User: How does an antibody grip a site crowded with acidic side chains, yet interrupted by arginines, prolines and isoleucines? The target is methyl-coenzyme M reductase I operon protein D from Methanothermobacter thermautotrophicus.

Target: MDVQIFPHRLLGADTTEKLLNRLEDISGVKRMVIHGQRLPPEDHPDRRIISVKGHEFELQVKTGRVLLEIEDEDTIADIKRVCEDLLPFGYDVTPGKYIRTQKTVTDEIKYGEDLDKVPEELIGLTDQNARLSERATIIKRKKEH

Starting Fv: VH: QVQLQESGPGLVKPSETLSLTCTVSGFSASEYAVHWVRQAPGKGLEWLGVIYSDGSTYYNTPFTSRLTISVDTSKNQFSLKLSSVTAADTAVYYCARGERRAFAHWGQGTLVTVSS VL: EIVLTQSPDFQSVTPKEKVTITCRASQSVSHELHWYQQKPDQSPKLLIKHIHRSASGIPSRFSGSGSGTDFTLTINSLEAEDAATYYCQQNYGYTWTFGQGTKLEIK

Predicted complex (target, then binder):
Amino acid sequence: MDVQIFPHRLLGADTTEKLLNRLEDISGVKRMVIHGQRLPPEDHPDRRIISVKGHEFELQVKTGRVLLEIEDEDTIADIKRVCEDLLPFGYDVTPGKYIRTQKTVTDEIKYGEDLDKVPEELIGLTDQNARLSERATIIKRKKEH
Amino acid sequence: QVQLQESGPGLVKPSETLSLTCTVSGFSASEYAVHWVRQAPGKGLEWLGVIYSDGSTYYNTPFTSRLTISVDTSKNQFSLKLSSVTAADTAVYYCARGERRAFAHWGQGTLVTVSS
Amino acid sequence: EIVLTQSPDFQSVTPKEKVTITCRASQSVSHELHWYQQKPDQSPKLLIKHIHRSASGIPSRFSGSGSGTDFTLTINSLEAEDAATYYCQQNYGYTWTFGQGTKLEIK
Repeated sequence: MDVQIFPHRLLGADTTEKLLNRLEDISGVKRMVIHGQRLPPEDHPDRRIISVKGHEFELQVKTGRVLLEIEDEDTIADIKRVCEDLLPFGYDVTPGKYIRTQKTVTDEIKYGEDLDKVPEELIGLTDQNARLSERATIIKRKKEH
Repeated sequence: QVQLQESGPGLVKPSETLSLTCTVSGFSASEYAVHWVRQAPGKGLEWLGVIYSDGSTYYNTPFTSRLTISVDTSKNQFSLKLSSVTAADTAVYYCARGERRAFAHWGQGTLVTVSS
Repeated sequence: EIVLTQSPDFQSVTPKEKVTITCRASQSVSHELHWYQQKPDQSPKLLIKHIHRSASGIPSRFSGSGSGTDFTLTINSLEAEDAATYYCQQNYGYTWTFGQGTKLEIK
């Protein structure tokens, strides 16, 4: 099942890094997706390298939502505790279907001409309310074992 | 191929305005931020400021009252104006573009001497 | 407001030896620490970005390490062409600052 974290303000790089690291520590969280306002390729202060449990990646969005694939409803309580600690301006945690396995019209809008080059694990990460100015950034978990 | 080239007068009188142009090629001035950095003779590098593609600017604190950075996207040109110059403003002036937040692309630099 | 302090200011080194240059930040700069090489009368050249990532075309003898506030540039087996001034630079937030520089000379 999936969960959306919707912070009441866009998150900068520091808060995004802290949030993702805390969420990665939750055993019931399987996959994480950052969805938010696309940062241009120029040197925006929030377009930084961040580290999630030793894995580095370039942050390409100002985080507007975090989409989580979770094991079960019991994981939601752990997610809310993390959000309460890190998101003082408020947040919503909403169960739903946010991560799909098949290409959609929404995916075509998000990825455009690159849709056929998008890895299968990224398909269906488009929120129905997403604007064309937004992009998803996928956080792959470190391979276990 | 990304290139940046600084141009402008090499000599400026004290109290006047230093004015430089950075002409860029291999990328659009409407898509990338450009920074200005200077280096006084025998001294280290000093970041002056940046202009982003949306026109927003950020200046190093000592320069906030004297520095103006601007862009003309139709000419693919960036401009720097530093008012009320003194001999302390004598330096080589560089424009630079970031790539993944590091200065991967630099102009050749242009020496500006402030002297009466 | 973030100050970068390099050590040493100057070092004279024998070819083929290891050189270590340090950069200390007045507060954490996360992963936003980069290294540049500048030879006389030339523009700076990017060596290392984001602490440890080599820029394109940089020889493998150059490496970076560190975290948070303490960072190191290492040159394994120094070459004569490495005589230059080296700068660290940070861009945590909206302002960018450089260290004061470290000049390397070859004996």

Expert: Charged groups need partners when they leave water, while nonpolar ones favor burial. Here the heavy chain meets the target's P41 to P45 loop, and the light chain covers R48, I49 and E56. Binder residues carry H: or L:, target residues have no prefix, and numbering is sequential along each chain. All structures and outcomes are computed predictions, with nothing measured in a lab.

User: What's the verdict on H:Y32->R + H:Y58->H?

Expert: Neutral, with predicted binding about the same. H:Y32 rests against P41, which arginine only grazes, and neither residue at H:58 holds a steady contact. The starting design stays.

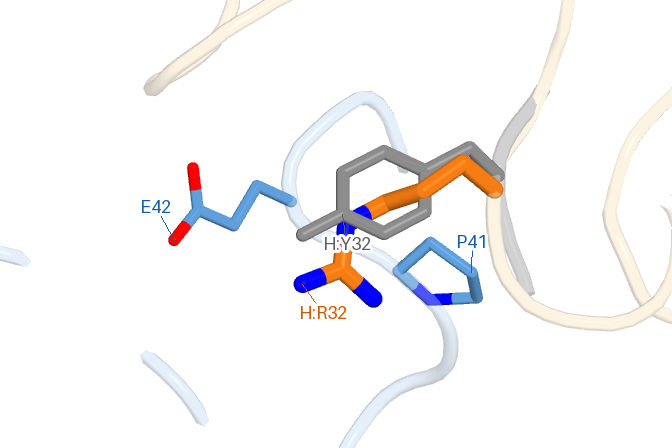
H:Y32->R near P41 and E42, with the old side chain gray, the new one orange and target residues blue. These views use one predicted model apiece and draw its polar contacts as dashes; some don't hold up in repeat predictions, and the text doesn't count them.

User: Would H:R97->Y + L:Y92->R make a stronger or weaker binder?

Expert: Weaker, by prediction. L:Y92 hydrogen-bonds to D14 and lies against D14 and R48. Arginine forms a salt bridge with D14 but brings positive charge beside R48, which may outweigh it. H:97 also loses a faint contact with D43.

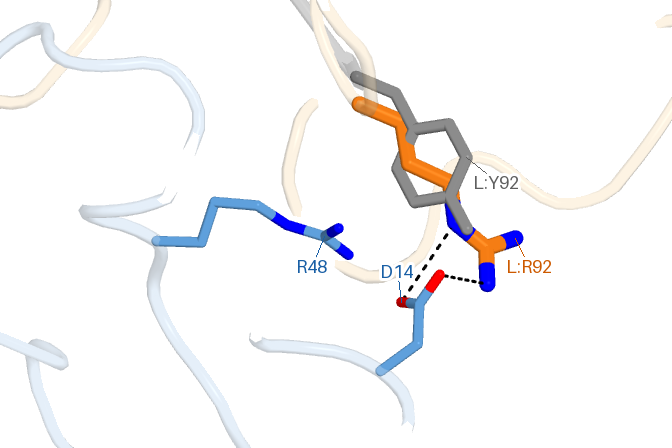
L:Y92->R beside target D14 and R48.

User: Does H:E99->K + H:R100->L disrupt association with the target?

Expert: No, modelled association is essentially unaffected. H:100 trades its salt bridge with E58 for packing against I49 and E58, while H:99 still just brushes D43. Neither mutation is carried forward from this mutant.

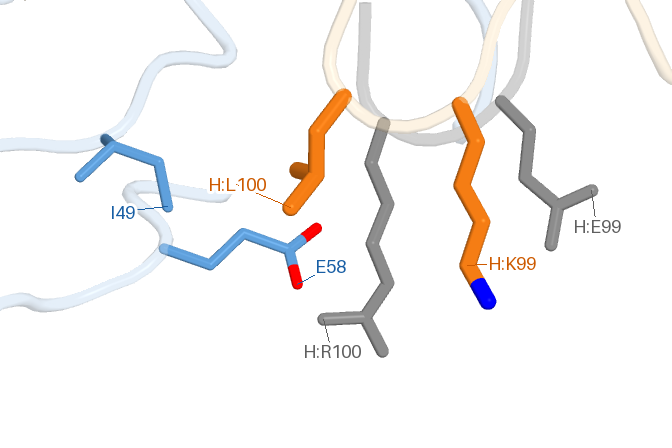
H:R100->L and H:E99->K with target I49 and E58.

User: How do you judge L:E32->D + L:Y92->N + L:Y94->W?

Expert: Very unfavorable: predicted binding is far weaker, and no reliable bound arrangement emerges. Originally L:E32 hydrogen-bonds to the I49 backbone, L:Y92 spans D14 and R48, and L:Y94 meets P45. The shorter side chains may fall short, or tryptophan may crowd the proline.

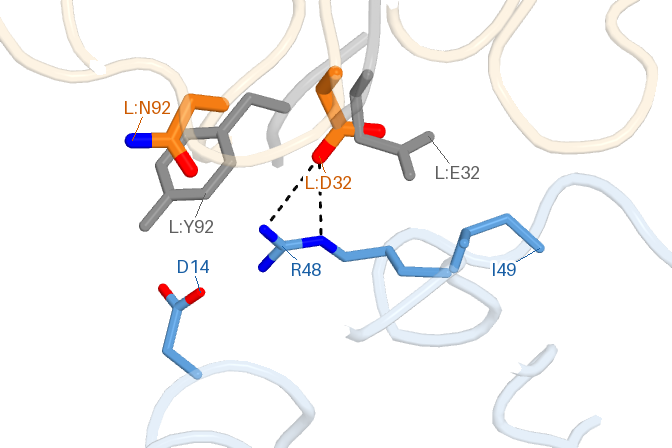
L:Y92->N and L:E32->D with target D14, R48 and I49.

User: Is the binder stronger or weaker with H:Y32->K + L:H31->K?

Expert: Much weaker in the prediction, which cannot place it with confidence. H:Y32 normally lies against P41, and L:H31 against I49 and S51. Flexible, charged lysines may be poor substitutes for those flat rings.

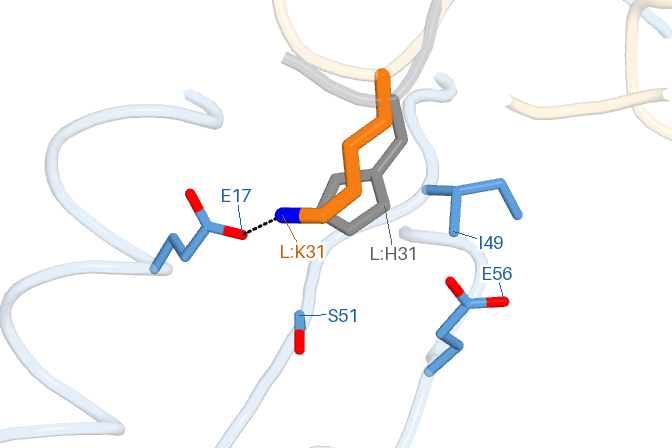
L:H31->K among target E17, I49, S51 and E56.

User: Does H:R101->F + L:Y94->F + L:W96->T disrupt association?

Expert: Yes, predicted association is severely disrupted, leaving no trustworthy pose. The H:R101 side chain hydrogen-bonds to the backbone of D43 and H44, which phenylalanine cannot do. The contacts of L:Y94 with P45 and L:W96 with D43 are also at stake, so the cause is not isolated.

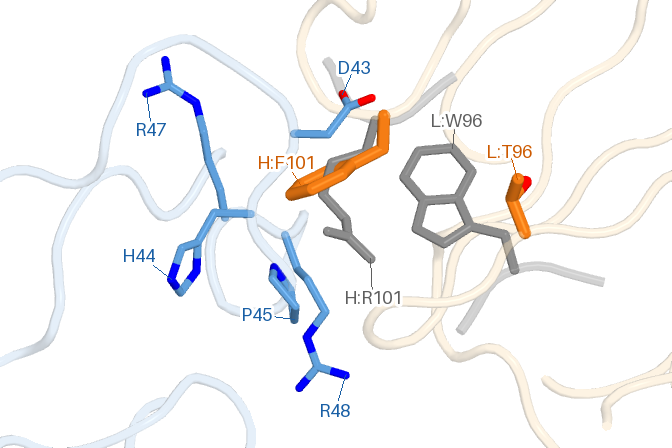
H:R101->F and L:W96->T around target D43, H44 and P45.

User: What's the verdict on H:Y52->K + L:H50->L?

Expert: Unfavorable, with far weaker binding expected and no dependable docking. H:Y52 lines E42, D43 and H44 and hydrogen-bonds to the D43 backbone, while L:H50 covers I49. Losing the tyrosine's broad face is a plausible cause, though either mutation could contribute.

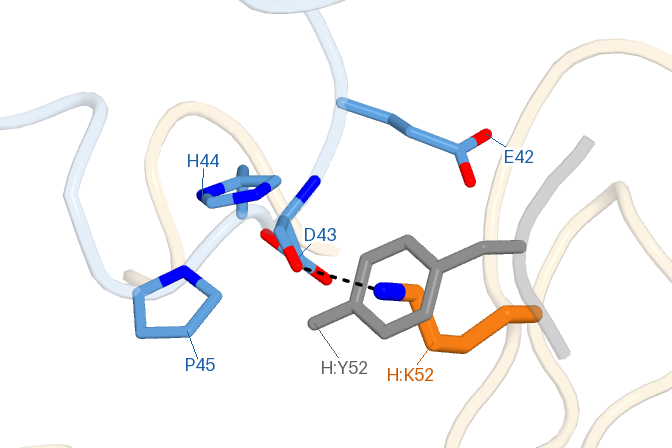
H:Y52->K along target E42 to P45.

User: With H:A33->S + H:G98->S, would you expect a stronger or weaker binder?

Expert: Neither; the prediction is comparable to before. The original residues bond through their backbones, H:A33 to E42 and H:G98 to D43. Both serines hydrogen-bond to D43, but H:Y52 loses its bond to that residue's backbone, suggesting an even trade. The starting design remains the best design so far.

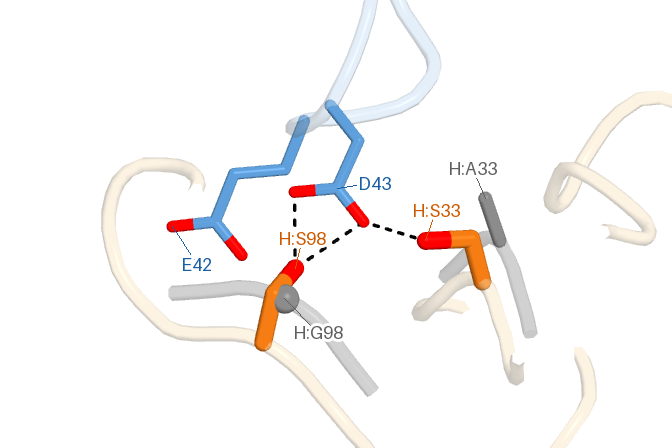
H:A33->S and H:G98->S beside target E42 and D43.

User: Does H:R100->L + L:N91->G interfere with association?

Expert: No, predicted association is greatly promoted, and this becomes the best design so far. Leucine gives up the E58 salt bridge to nestle against R47, I49 and E58, probably covering their nonpolar parts. L:H31 gains contact with I50, and L:R53 with I49. L:91 has no steady target contact before or after. Because the same leucine is neutral alongside H:E99->K, either glycine helps indirectly or that lysine masks a benefit.

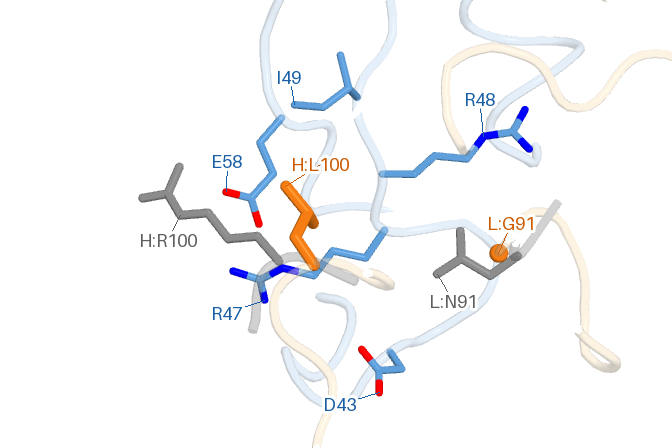
H:R100->L and L:N91->G with target R47, I49 and E58.

User: How does H:G98->N + L:H52->K + L:W96->A fare?

Expert: Very poorly: computed binding falls sharply and the pose is uncertain. Beforehand, L:H52 hydrogen-bonds to E56, L:W96 leans on D43, and H:G98 skims D43. Any attraction between lysine and E56 apparently cannot make up for the combined changes in shape.

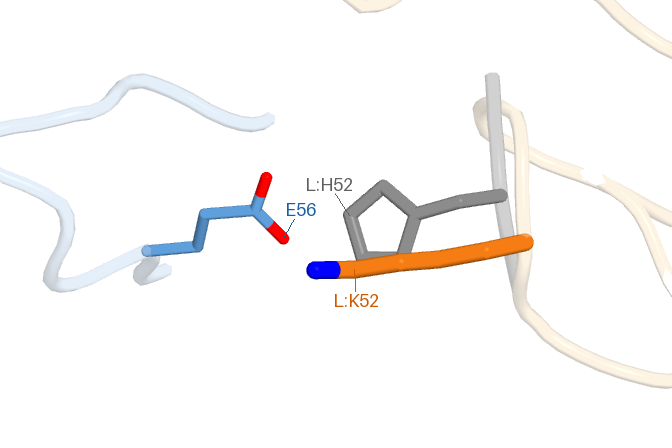
L:H52->K beside target E56.

User: Would H:E31->H + H:R101->H strengthen or weaken binding?

Expert: Strengthen it slightly, by prediction, so both enter the best design so far. H:H101 keeps the backbone bond to D43 and the contact with P45, and its side chain bonds to the backbone of H44 and R47 instead of D43 and H44. H:31 stays peripheral, but removing negative charge near E42 may help.

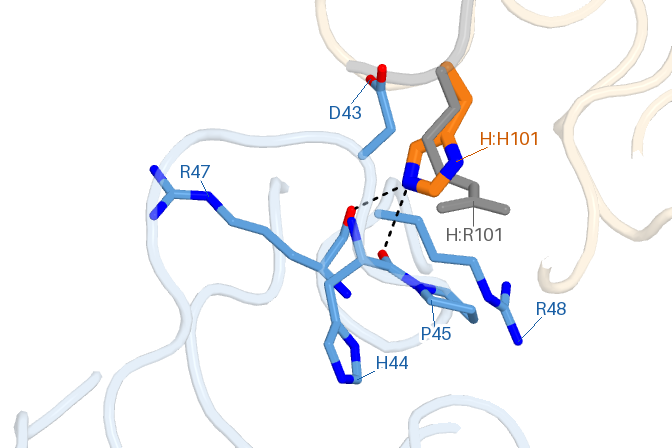
H:R101->H with target D43, H44, P45 and R47.

User: Does H:Y32->L + H:S53->Y disrupt association?

Expert: Yes, modelled association weakens. Leucine loses the ring's contact with P41, and H:Y53 lies against P40 and E42 without serine's hydrogen bonds to E42. Added bulk seems a poor exchange here, even with a new salt bridge from H:R97 to E42.

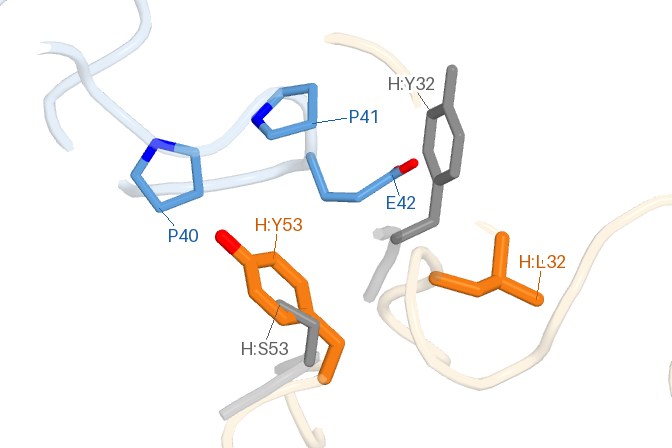
H:S53->Y and H:Y32->L by target P40, P41 and E42.

User: What's the verdict on H:Y32->R + L:E32->Q?

Expert: Neutral. Expected binding is about unchanged, and neither is kept. Arginine retains contact with P41 and bonds to its backbone, while glutamine stays against R48 and bonds to the I49 backbone. Lost packing of H:Y52 with D43 and L:Y92 with D14 may offset those gains.

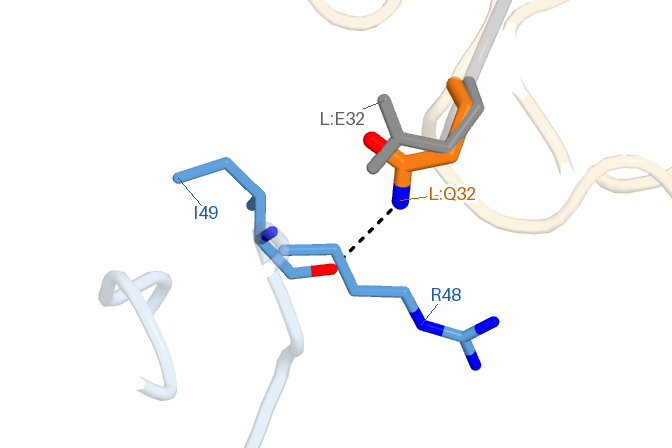
L:E32->Q beside target R48 and I49.

User: Stronger or weaker with H:H35->N + H:S53->K?

Expert: Weaker, as modelled. Asparagine loses histidine's hydrogen bond to D43, and lysine abandons serine's bonds to E42 for contacts with P40 and D43. H:H101 also loses hold of D43, suggesting that this aspartate needs well-placed partners more than nearby positive charge.

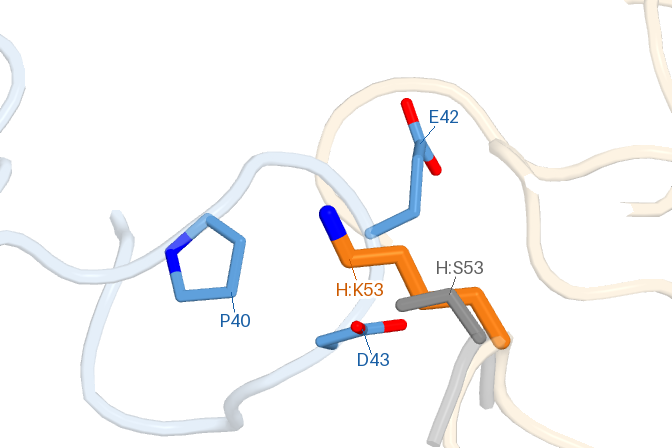
H:S53->K with target P40, E42 and D43.

User: Does H:H31->D + H:H101->R + L:H31->R impair association?

Expert: Yes, predicted association suffers. L:R31 gains a salt bridge to E56 but loses I50, and H:R101 gives up contacts with R47 and R48. H:D31 returns an acid to the fringe of E42, which also loses its bonds to H:S53. No single mutation can be blamed.

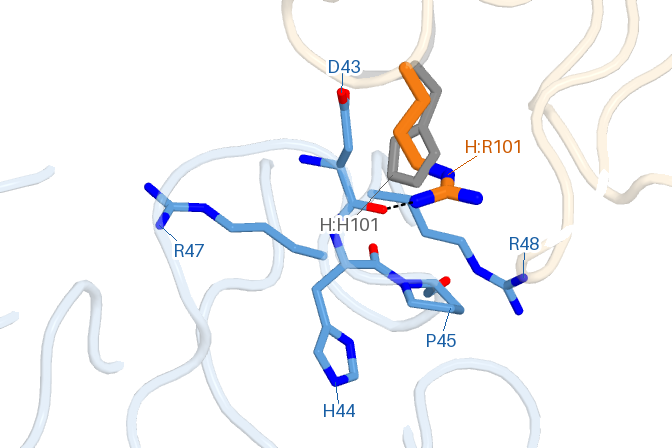
H:H101->R with target D43, H44, P45, R47 and R48.

User: How do you judge H:A33->S + H:H101->R + L:W96->I?

Expert: Mildly favorable: predicted binding improves slightly, and all three join the best design so far. H:33 swaps a backbone bond to E42 for a hydrogen bond and packing with D43. H:R101 keeps its backbone bond to D43 and contact with P45, while L:I96 loses tryptophan's contact with D43. The hydroxyl may suit the carboxylate better than the ring does, but its effect is not isolated.

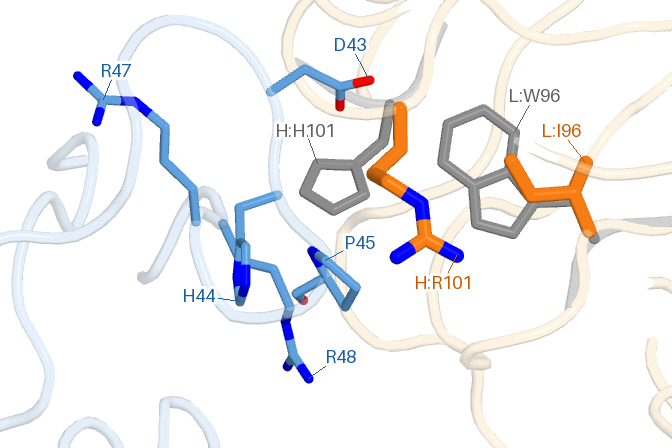
H:H101->R and L:W96->I around target D43, H44 and P45.

User: Would H:H31->E + H:L100->R give a stronger or weaker binder?

Expert: Far weaker, the prediction says. Arginine forms salt bridges with E42 and E58, yet loses leucine's contact with I49 and sits close to positive R47. H:E31 still only grazes P41 and E42, but adds negative charge there. Repulsion and lost nonpolar contact probably outweigh the salt bridges.

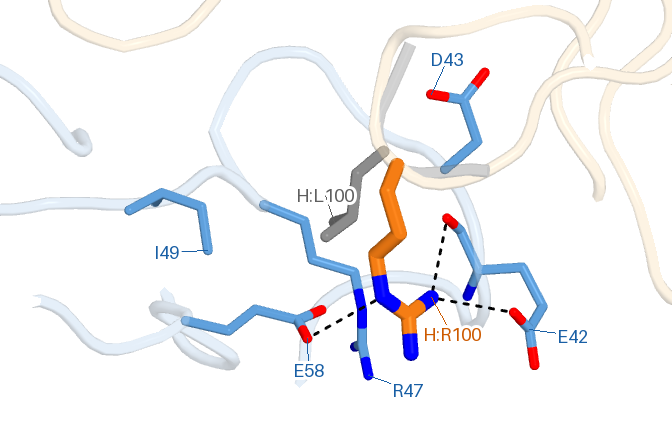
H:L100->R among target E42, R47, I49 and E58.

User: Does H:E99->H + L:Y92->Q disrupt association?

Expert: Yes, computed association is weaker. H:99 goes from a glancing contact to a hydrogen bond with E42, and L:Q92 hydrogen-bonds to D14 and R48. However, tyrosine's packing against D14 and R48 disappears, and the new bonds may not replace it.

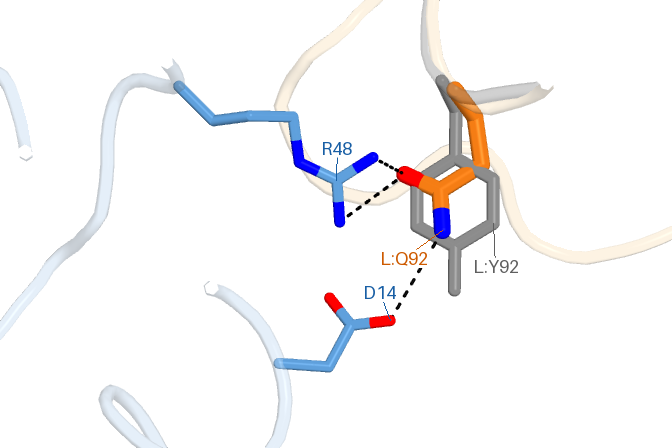
L:Y92->Q beside target D14 and R48.

User: What's the verdict on H:S33->H + H:L100->R?

Expert: Strongly unfavorable, with far weaker predicted binding and no credible placement. Histidine may be too large where serine bonds to D43, and arginine again replaces the leucine lying against R47, I49 and E58.

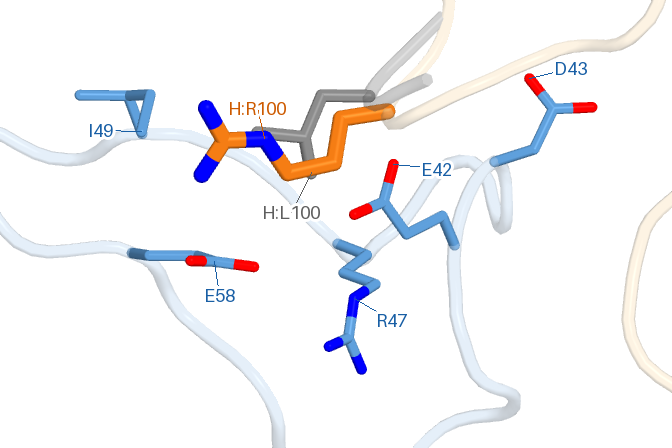
H:L100->R with target D43, R47, I49 and E58.

User: Which design comes out best, and what does this target want?

Expert: The best carries H:E31->H + H:A33->S + H:R100->L + L:N91->G + L:W96->I. It is predicted to bind far better than the start, with a confidently modelled interface.

Final design: VH: QVQLQESGPGLVKPSETLSLTCTVSGFSASHYSVHWVRQAPGKGLEWLGVIYSDGSTYYNTPFTSRLTISVDTSKNQFSLKLSSVTAADTAVYYCARGELRAFAHWGQGTLVTVSS VL: EIVLTQSPDFQSVTPKEKVTITCRASQSVSHELHWYQQKPDQSPKLLIKHIHRSASGIPSRFSGSGSGTDFTLTINSLEAEDAATYYCQQGYGYTITFGQGTKLEIK

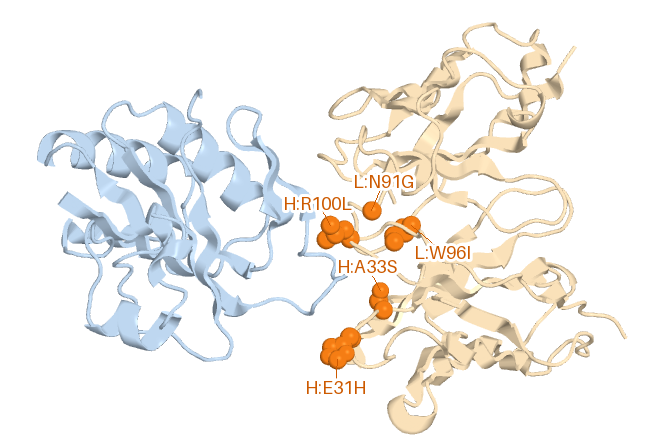
The whole final complex, with the target pale blue, the binder pale orange and side chains that differ from the start as orange spheres.

The predictions favor hydrogen-bonding partners for D43, supplied by H:S33, H:H35 and the backbone of H:101, where arginine and histidine both serve. They favor leucine at H:100 against R47, I49 and E58, together with glycine at L:91. Rings carry much of the rest: H:Y52 along D43 to P45, L:Y94 at P45, L:Y92 across D14 and R48, and L:H31 and L:H50 over I49. L:E32 bonds to the I49 backbone, while L:H52 and L:R53 engage E56.

Since the mutations come in groups, lessons about single positions remain inferences. The predictions argue against bulky residues at H:53, acids at H:31, and trading the rings at H:52, L:31 or L:92 for flexible polar side chains. Above all, they discourage adding positive charge merely because the site is acidic, since mutants can gain salt bridges and still lose predicted binding.